# Side-chain swaps in a nanobody against a pyridoxamine 5'-phosphate oxidase-like protein

The target was a pyridoxamine 5'-phosphate oxidase-like protein from Modestobacter roseus. Its site spanned a helical stretch, neighboring strands and a loop, mixing charged and nonpolar side chains.

Target sequence: MSPTGAGREPEALRAPECLRLLGTRDVGRIAFTAGALPVLQPVSYLLSGQELLVPVDARSELADAARAAVLALQVDDVDADGRTGWDVTVLGPSRLVHDPDQVARLDRWGVRPWFPATRHCYVMLRAATLSGRRLRTGPAPRPSTGTTSVPIWAR

Starting nanobody (VHH): EVQLLESGGGLVQPGGSLRLSCAASGRTSGIIIMAWFRQAPGKERELVSEIMSSGYTYYADSVKGRFTISRDNSKNTLYLQMNSLKPEDTAVYYCNAFVSYDDGASDYWGQGTLVTVSS

Structure prediction before any mutation:
């Protein structure tokens, strides 16, 4: 822990800014339950309206978990050297799109599964609850020339 | 349910312009993609243009550079500006919405509006 990182309070982001930031990225981390255990994995996504389109392997544990669940997806852009950046968390209901004609239509938009898949479907995650935080440089910013500590966190 | 209502079709001379509108109502928060399709007599329905809620657009090669799709999110209205019209553009134009609901995704269609390009 560095003393020069003192005094940072994350700024809470309002929902419109959370949506805007989600639209600037294309990879996030999705949280789900498999075998009664929490799982986190990277996923590609595309935001359209208040839906996140997440292509996944149709046979994956994530596809099984997402059929009718509430899932969380977090996206960030953090700079460990400057200890700045933002994160946005989506919480909402999920479901699958696996009809071949519907999958082909969504494929036109160019989002590909993060991990290669022989056959994919789409997890549709509704951005029902949006929360986000932004951390800015404190009063005495650190030089960014060395390895520095991990990203920010809320208390 | 989403309901779609097209307007703006009509008779126009080659080289002319028309602007189609499609008003969406009902449960519009689930709309992912809105699109214009067209069907000429004796032919299959074909995609003309589509737009994601995020703003990304697609155009069929036959209309690229002549047609412009746009959406007014505050009015839930989709537009198609058609310029430099040709007789080959004669068709019934359908508004389409691809909508994500709890039990899957569904397509919703308007009734269609006729565009005739003729001397």

All structures and binding effects described here were predicted by computation, not measured. Numbering is sequential along each chain and follows no antibody scheme. Swapped residues belong to the binder, and their contact partners to the target. Each trial was built on and compared with the best design so far, called the template.

## Tyr58Ile and Phe98Val

With isoleucine in place of Tyr58 and valine in place of Phe98, the design was expected to be a weaker binder and was dropped. In CDR2, Ile58 kept tyrosine's contact with target Arg108 and added Trp109. In CDR3, Phe98 had lain against helical Gln102, Arg105 and Leu106, whereas the smaller valine reached only Arg105. That lost coverage may explain the result, although neither swap was tested alone.

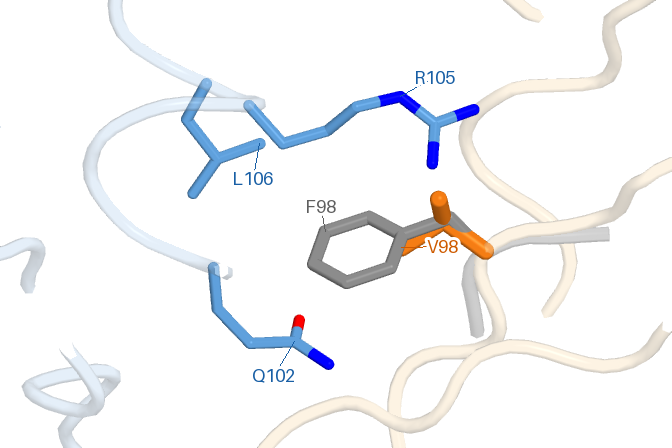
Valine in place of Phe98 near target Gln102, Arg105 and Leu106, with the old side chain gray, the new one orange and target residues blue. Each close-up shows one of several predicted models, with close polar atoms joined by dashes; some don't hold up in repeat predictions, and the text doesn't count them.

## Ala105Ile and Asp107Arg

Isoleucine in place of Ala105 and arginine in place of Asp107, both in CDR3, were expected to make a far weaker binder, so the template stood. The Ala105 backbone had hydrogen-bonded to target Gln102, and Asp107 had formed a salt bridge with Arg105. The variant could not be placed reliably, leaving repulsion between the arginines only a plausible explanation.

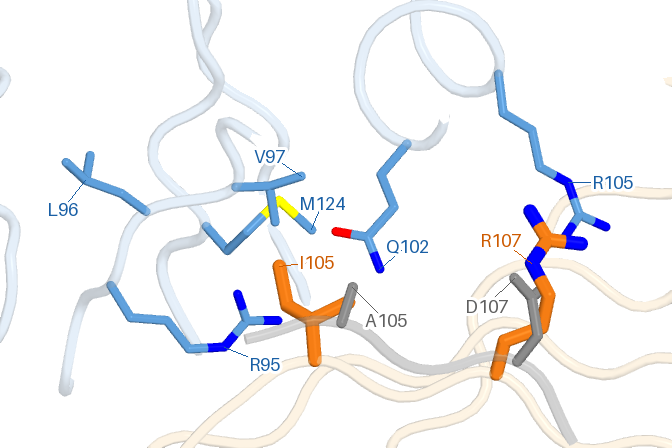
Ile105 and Arg107 overlaid on the earlier pose, near target Val97, Gln102 and Arg105.

## Gly30Gln and Ser54Ile

Glutamine in place of Gly30 and isoleucine in place of Ser54 left expected binding about the same and were not kept. In CDR1, Gln30 grazed target Arg126, where glycine had no steady partner. In CDR2, Ile54 rested against target Leu47 and Ser48, which serine had only brushed. The added contact brought no evident benefit.

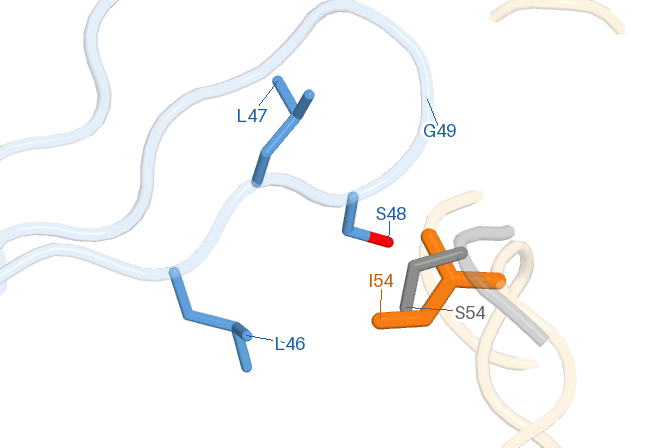
Isoleucine in place of Ser54, beside target Leu47 and Ser48.

## Gly30Trp and Ile32His

A weaker binder was expected from tryptophan in place of Gly30 and histidine in place of Ile32, and both CDR1 swaps were discarded. Trp30 gained contact with target Glu51 and Arg126. His32 hydrogen-bonded to Ser48 and Glu51 but lost isoleucine's contact with Leu53, while binder Ser53 lost its backbone bond to Ser48. The new interactions may not have repaid those losses.

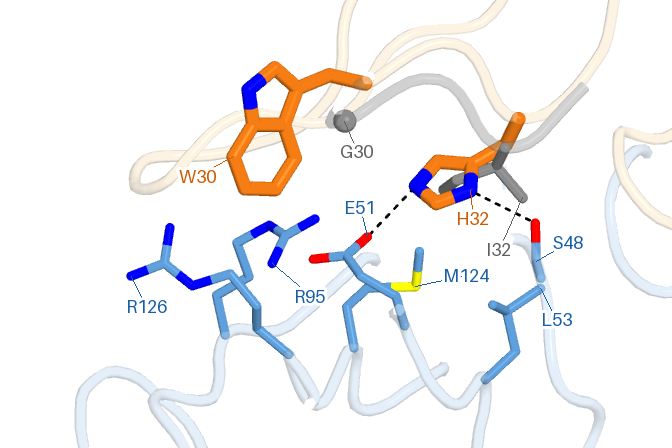
The His32 and Trp30 swaps among target Ser48, Glu51, Leu53 and Arg126.

## Tyr58Asn

The design with asparagine in place of Tyr58 was expected to be a stronger binder and became the template. Contact moved from target Arg108 to Trp109. This single swap suggested that a compact amide suited this part of the helix better than a bulky ring, though the contacts alone did not show why.

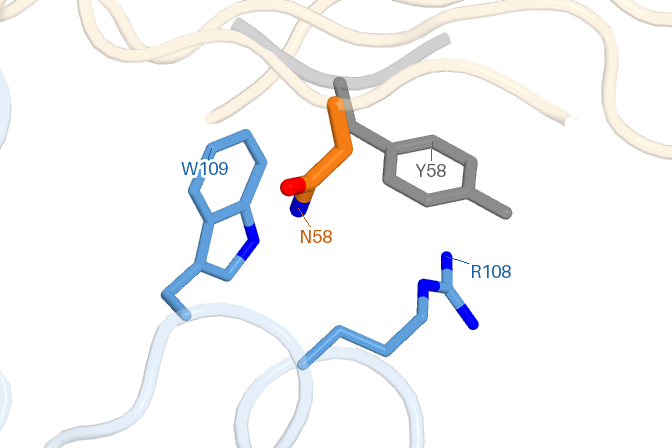
Asparagine in place of Tyr58, beside target Arg108 and Trp109.

## Ser54Gln and Ala105Ile

Glutamine in place of Ser54 and isoleucine in place of Ala105 were expected to give a stronger binder and were carried forward. In the template, Ser54 had bonded to the backbone of target Leu47. The longer glutamine lay along Leu47 and Ser48 and bonded to the Gly49 backbone. Ile105 traded alanine's backbone bond for packing against Val97 and Gln102, and binder Asn58 gained a bond to the Arg108 backbone. Either larger side chain could have improved the fit.

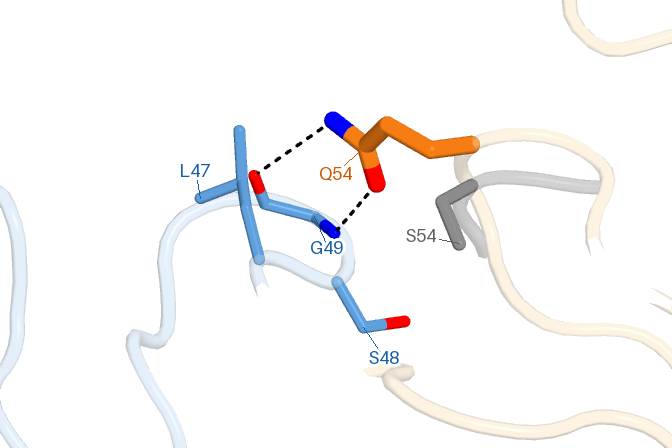
Glutamine in place of Ser54, with target Leu47, Ser48 and Gly49.

## Ile32Leu, Ser53Asn and Asn58Asp

With leucine in place of Ile32, asparagine in place of Ser53 and aspartate in place of Asn58, a weaker binder was expected, and the template stayed. Leu32 preserved the backbone bond to target Ser48, but Asn53 lost its own. Asp58 formed a salt bridge with Arg108 while giving up that residue's backbone and contact with Trp109. The new charge pair apparently could not offset the combined changes.

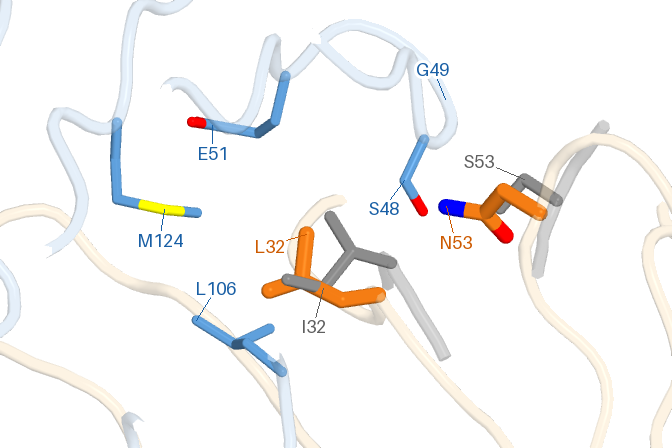
The Leu32 and Asn53 swaps near target Ser48, Gly49 and Glu51.

## Phe98Ser and Gly104Asp

Serine in place of Phe98 and aspartate in place of Gly104 were expected to yield a much weaker binder and were rejected. A hydrogen bond to target Arg105 replaced the ring's broad packing, and binder Glu50 lost its salt bridge to that arginine. Asp104, like glycine, only skimmed the target, making removal of the ring the likelier cause.

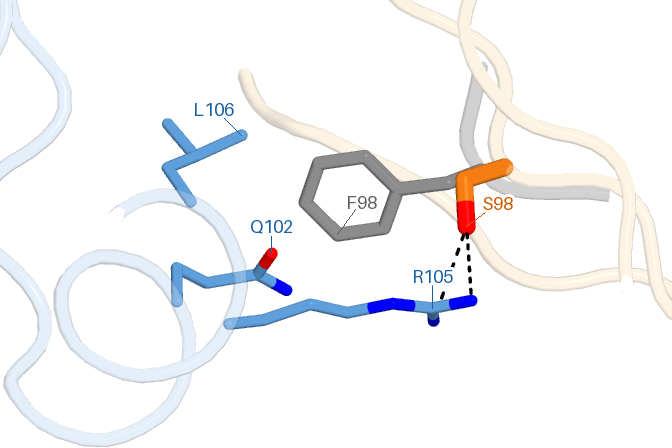
Serine in place of Phe98, facing target Gln102, Arg105 and Leu106.

## Asn58Leu and Asp107Tyr

Expected binding was essentially unchanged with leucine in place of Asn58 and tyrosine in place of Asp107, so neither was adopted. Leu58 lay against target Arg108 and Trp109 without asparagine's hydrogen bond. Tyr107 exchanged the Arg105 salt bridge for contact with Gln102. New packing may have balanced the lost polar interactions.

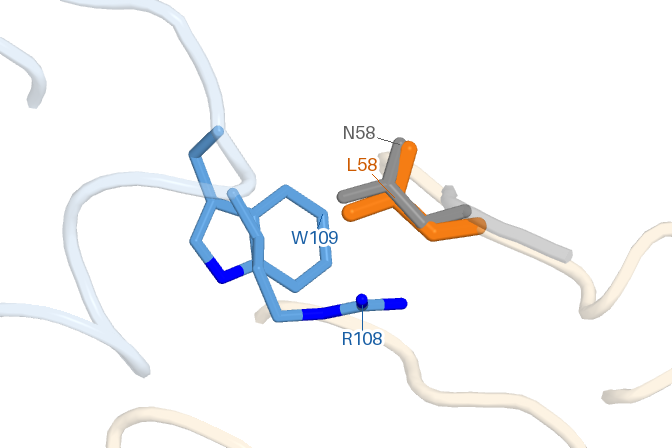
Leucine in place of Asn58, beside target Arg108 and Trp109.

## Ile32Arg and Asn58Arg

Arginine in place of both Ile32 and Asn58 was expected to make a weaker binder, leaving the template unchanged. Arg32 added a salt bridge with target Glu51, and Arg58 retained asparagine's contacts. However, binder Ile33, Ser53 and Tyr56 lost interactions with Arg105, Ser48 and Trp109, respectively, suggesting that the long side chains disturbed their neighbors.

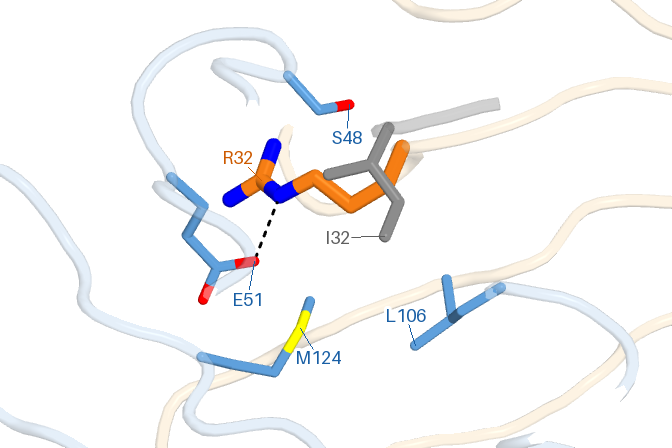
Arginine in place of Ile32, near target Ser48 and Glu51.

## Tyr101Thr and Asp107Glu

A stronger binder was expected with threonine in place of Tyr101 and glutamate in place of Asp107, and both CDR3 swaps entered the template. The backbone bond from position 101 moved from target Arg95 to Arg126. Glu107 kept the Arg105 salt bridge with a longer side chain, and binder Ile105 reached Met124. The loop may have settled more favorably, but neither swap could be credited separately.

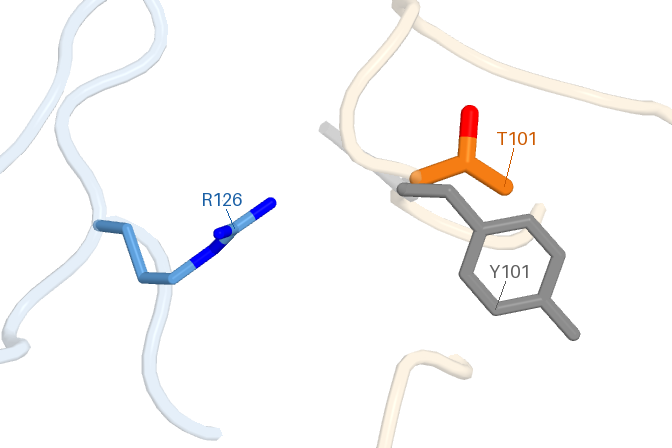
Threonine in place of Tyr101, with target Arg126.

## Met52Leu, Ser53Gln and Tyr56Met

Leucine in place of Met52, glutamine in place of Ser53 and methionine in place of Tyr56 were expected to produce a stronger binder, which became the template. Leu52 kept contact with target Leu46, Ser48 and Trp109. Gln53 retained the backbone bond to Ser48 and added packing against Ser48 and Gly49. Met56 touched Trp109 but lost tyrosine's contact with Leu46. Glutamine's reach or leucine's lower flexibility may have helped CDR2 fit.

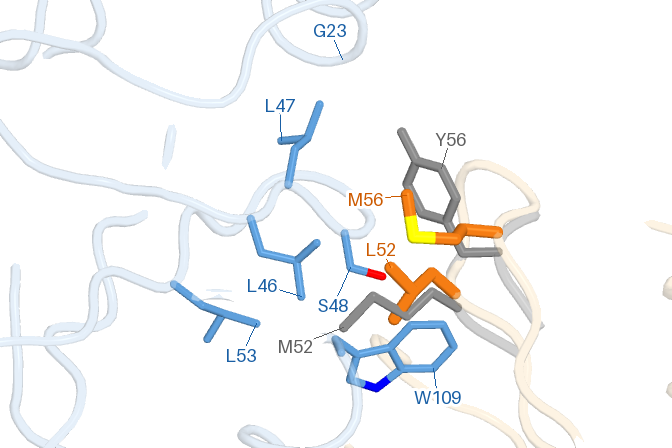
The Leu52 and Met56 swaps near target Leu46, Ser48 and Trp109.

## Leu52Tyr and Gln54Asp

The variant with tyrosine in place of Leu52 and aspartate in place of Gln54 was expected to be a far weaker binder and was set aside. No dependable arrangement of the complex emerged. Tyrosine may have crowded leucine's space by target Leu46 and Trp109, or the shorter, charged aspartate may have failed to replace glutamine's bond to Gly49.

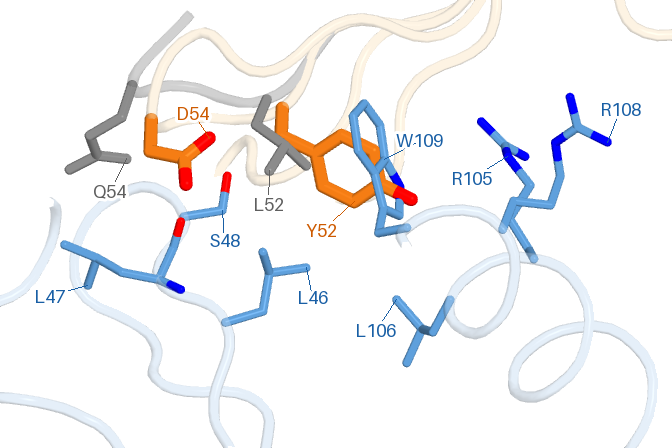
Tyr52 and Asp54 overlaid on the earlier pose, near target Leu46, Ser48 and Trp109.

## Asn58Asp and Phe98Val

Aspartate in place of Asn58 and valine in place of Phe98 were expected to give a weaker binder and were not retained. Asp58 still touched target Trp109 but, lacking an amide donor, lost the bond to the Arg108 backbone. Val98 kept Arg105 and lost Gln102. Either loss could have mattered.

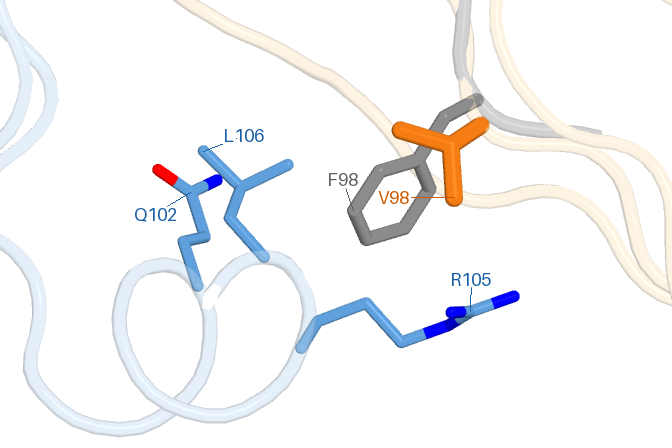
Valine in place of Phe98, facing target Gln102, Arg105 and Leu106.

## Glu107Trp

With tryptophan in place of Glu107, the design was expected to be a weaker binder, so glutamate stayed. The ring lay against target Asp101 and Gln102, but the Arg105 salt bridge disappeared. The charge pair seemed worth more than this packing. Tyrosine had been tolerated here earlier, though only alongside another swap and in a different template.

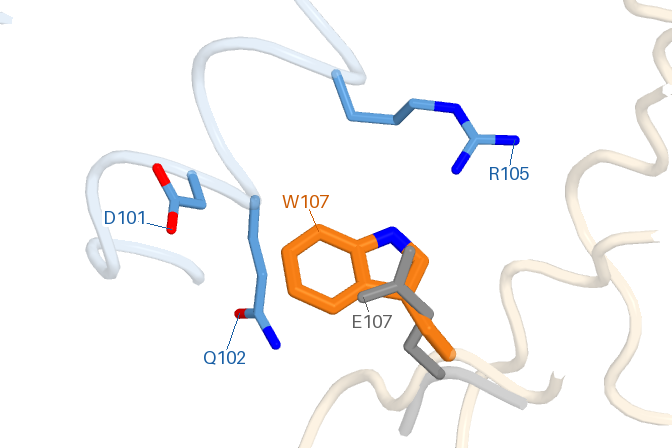
Tryptophan in place of Glu107, near target Asp101, Gln102 and Arg105.

## Leu52Ile, Asn58Trp and Ile105Ala

Isoleucine in place of Leu52, tryptophan in place of Asn58 and alanine in place of Ile105 were expected to make a weaker binder and were dropped. Ile52 kept leucine's partners. Trp58 leaned on target Arg108 but lost the hydrogen bond and Trp109 contact, while Ala105 gave up packing against Val97, Gln102 and Met124. The latter two swaps were therefore the likelier causes.

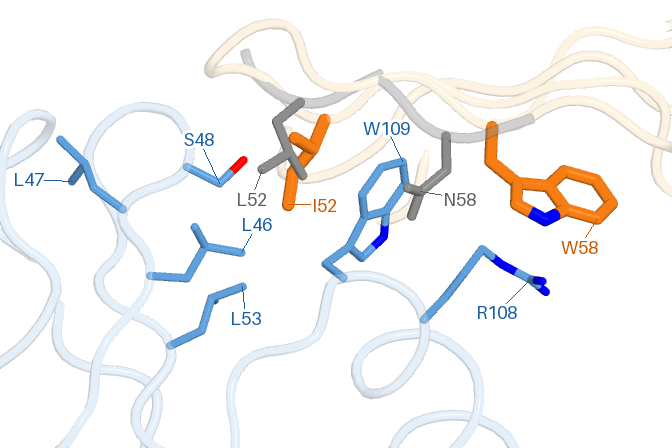
The Ile52 and Trp58 swaps near target Leu46, Arg108 and Trp109.

## Leu52Asn, Ser100Phe and Asp102Glu

A far weaker binder was expected from asparagine in place of Leu52, phenylalanine in place of Ser100 and glutamate in place of Asp102, and none was kept. Polar Asn52 lost target Leu46 and Ser48, retaining only Trp109. In CDR3, Phe100 spread across the strands but sacrificed serine's hydrogen bond to Glu51. Glu102 traded the Arg126 salt bridge for a backbone bond to Arg95. Broader contact apparently did not compensate.

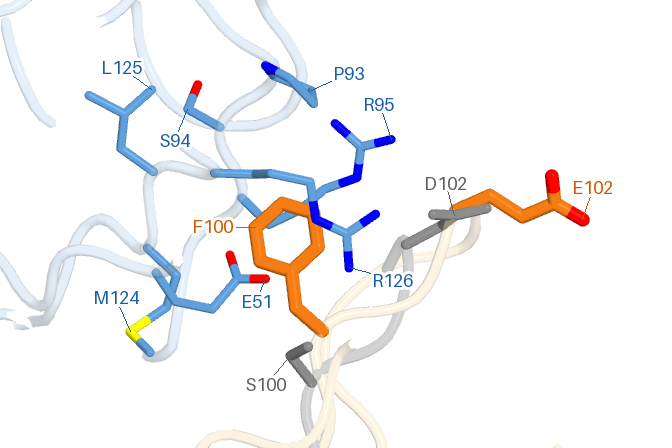
The Phe100 and Glu102 swaps among target Glu51, Arg95, Met124 and Arg126.

## The resulting design and the target's preferences

The best design was the template established by the Leu52, Gln53 and Met56 swaps, which also carried Gln54, Asn58, Thr101, Ile105 and Glu107. It was expected to be a far stronger binder than the starting nanobody, and its interface was predicted with confidence.

Final sequence: EVQLLESGGGLVQPGGSLRLSCAASGRTSGIIIMAWFRQAPGKERELVSEILQQGMTNYADSVKGRFTISRDNSKNTLYLQMNSLKPEDTAVYYCNAFVSTDDGISEYWGQGTLVTVSS

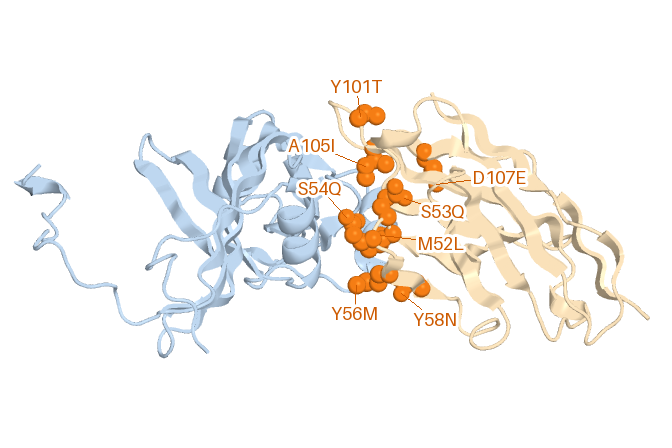
The final complex, with the target pale blue, the binder pale orange and side chains that differ from the start as orange spheres.

Against the target's helix, the predictions favored acidic binder residues beside nonpolar packing. Glu50 paired with Arg105 and Arg108, Glu107 paired with Arg105, and the Phe98 ring covered Gln102 and Arg105. Target Trp109 was met by nonpolar Ile33, Leu52 and Met56 and by the small amide of Asn58.

Along the strands and loop, the favored design placed glutamines at binder positions 53 and 54 against target Ser48 and Gly49. It used isoleucines at 32 and 105 for packing, small polar residues at 100 and 101 beside Glu51 and Arg95, and aspartate at 102 opposite Arg126.

Most swaps were tested in groups, so individual preferences remained tentative. The predictions argued against shrinking binder Phe98, putting tyrosine or asparagine at 52, histidine or arginine at 32, aspartate at 58, or arginine or tryptophan at 107. They generally favored adding contact while preserving the surrounding packing and charge pairs.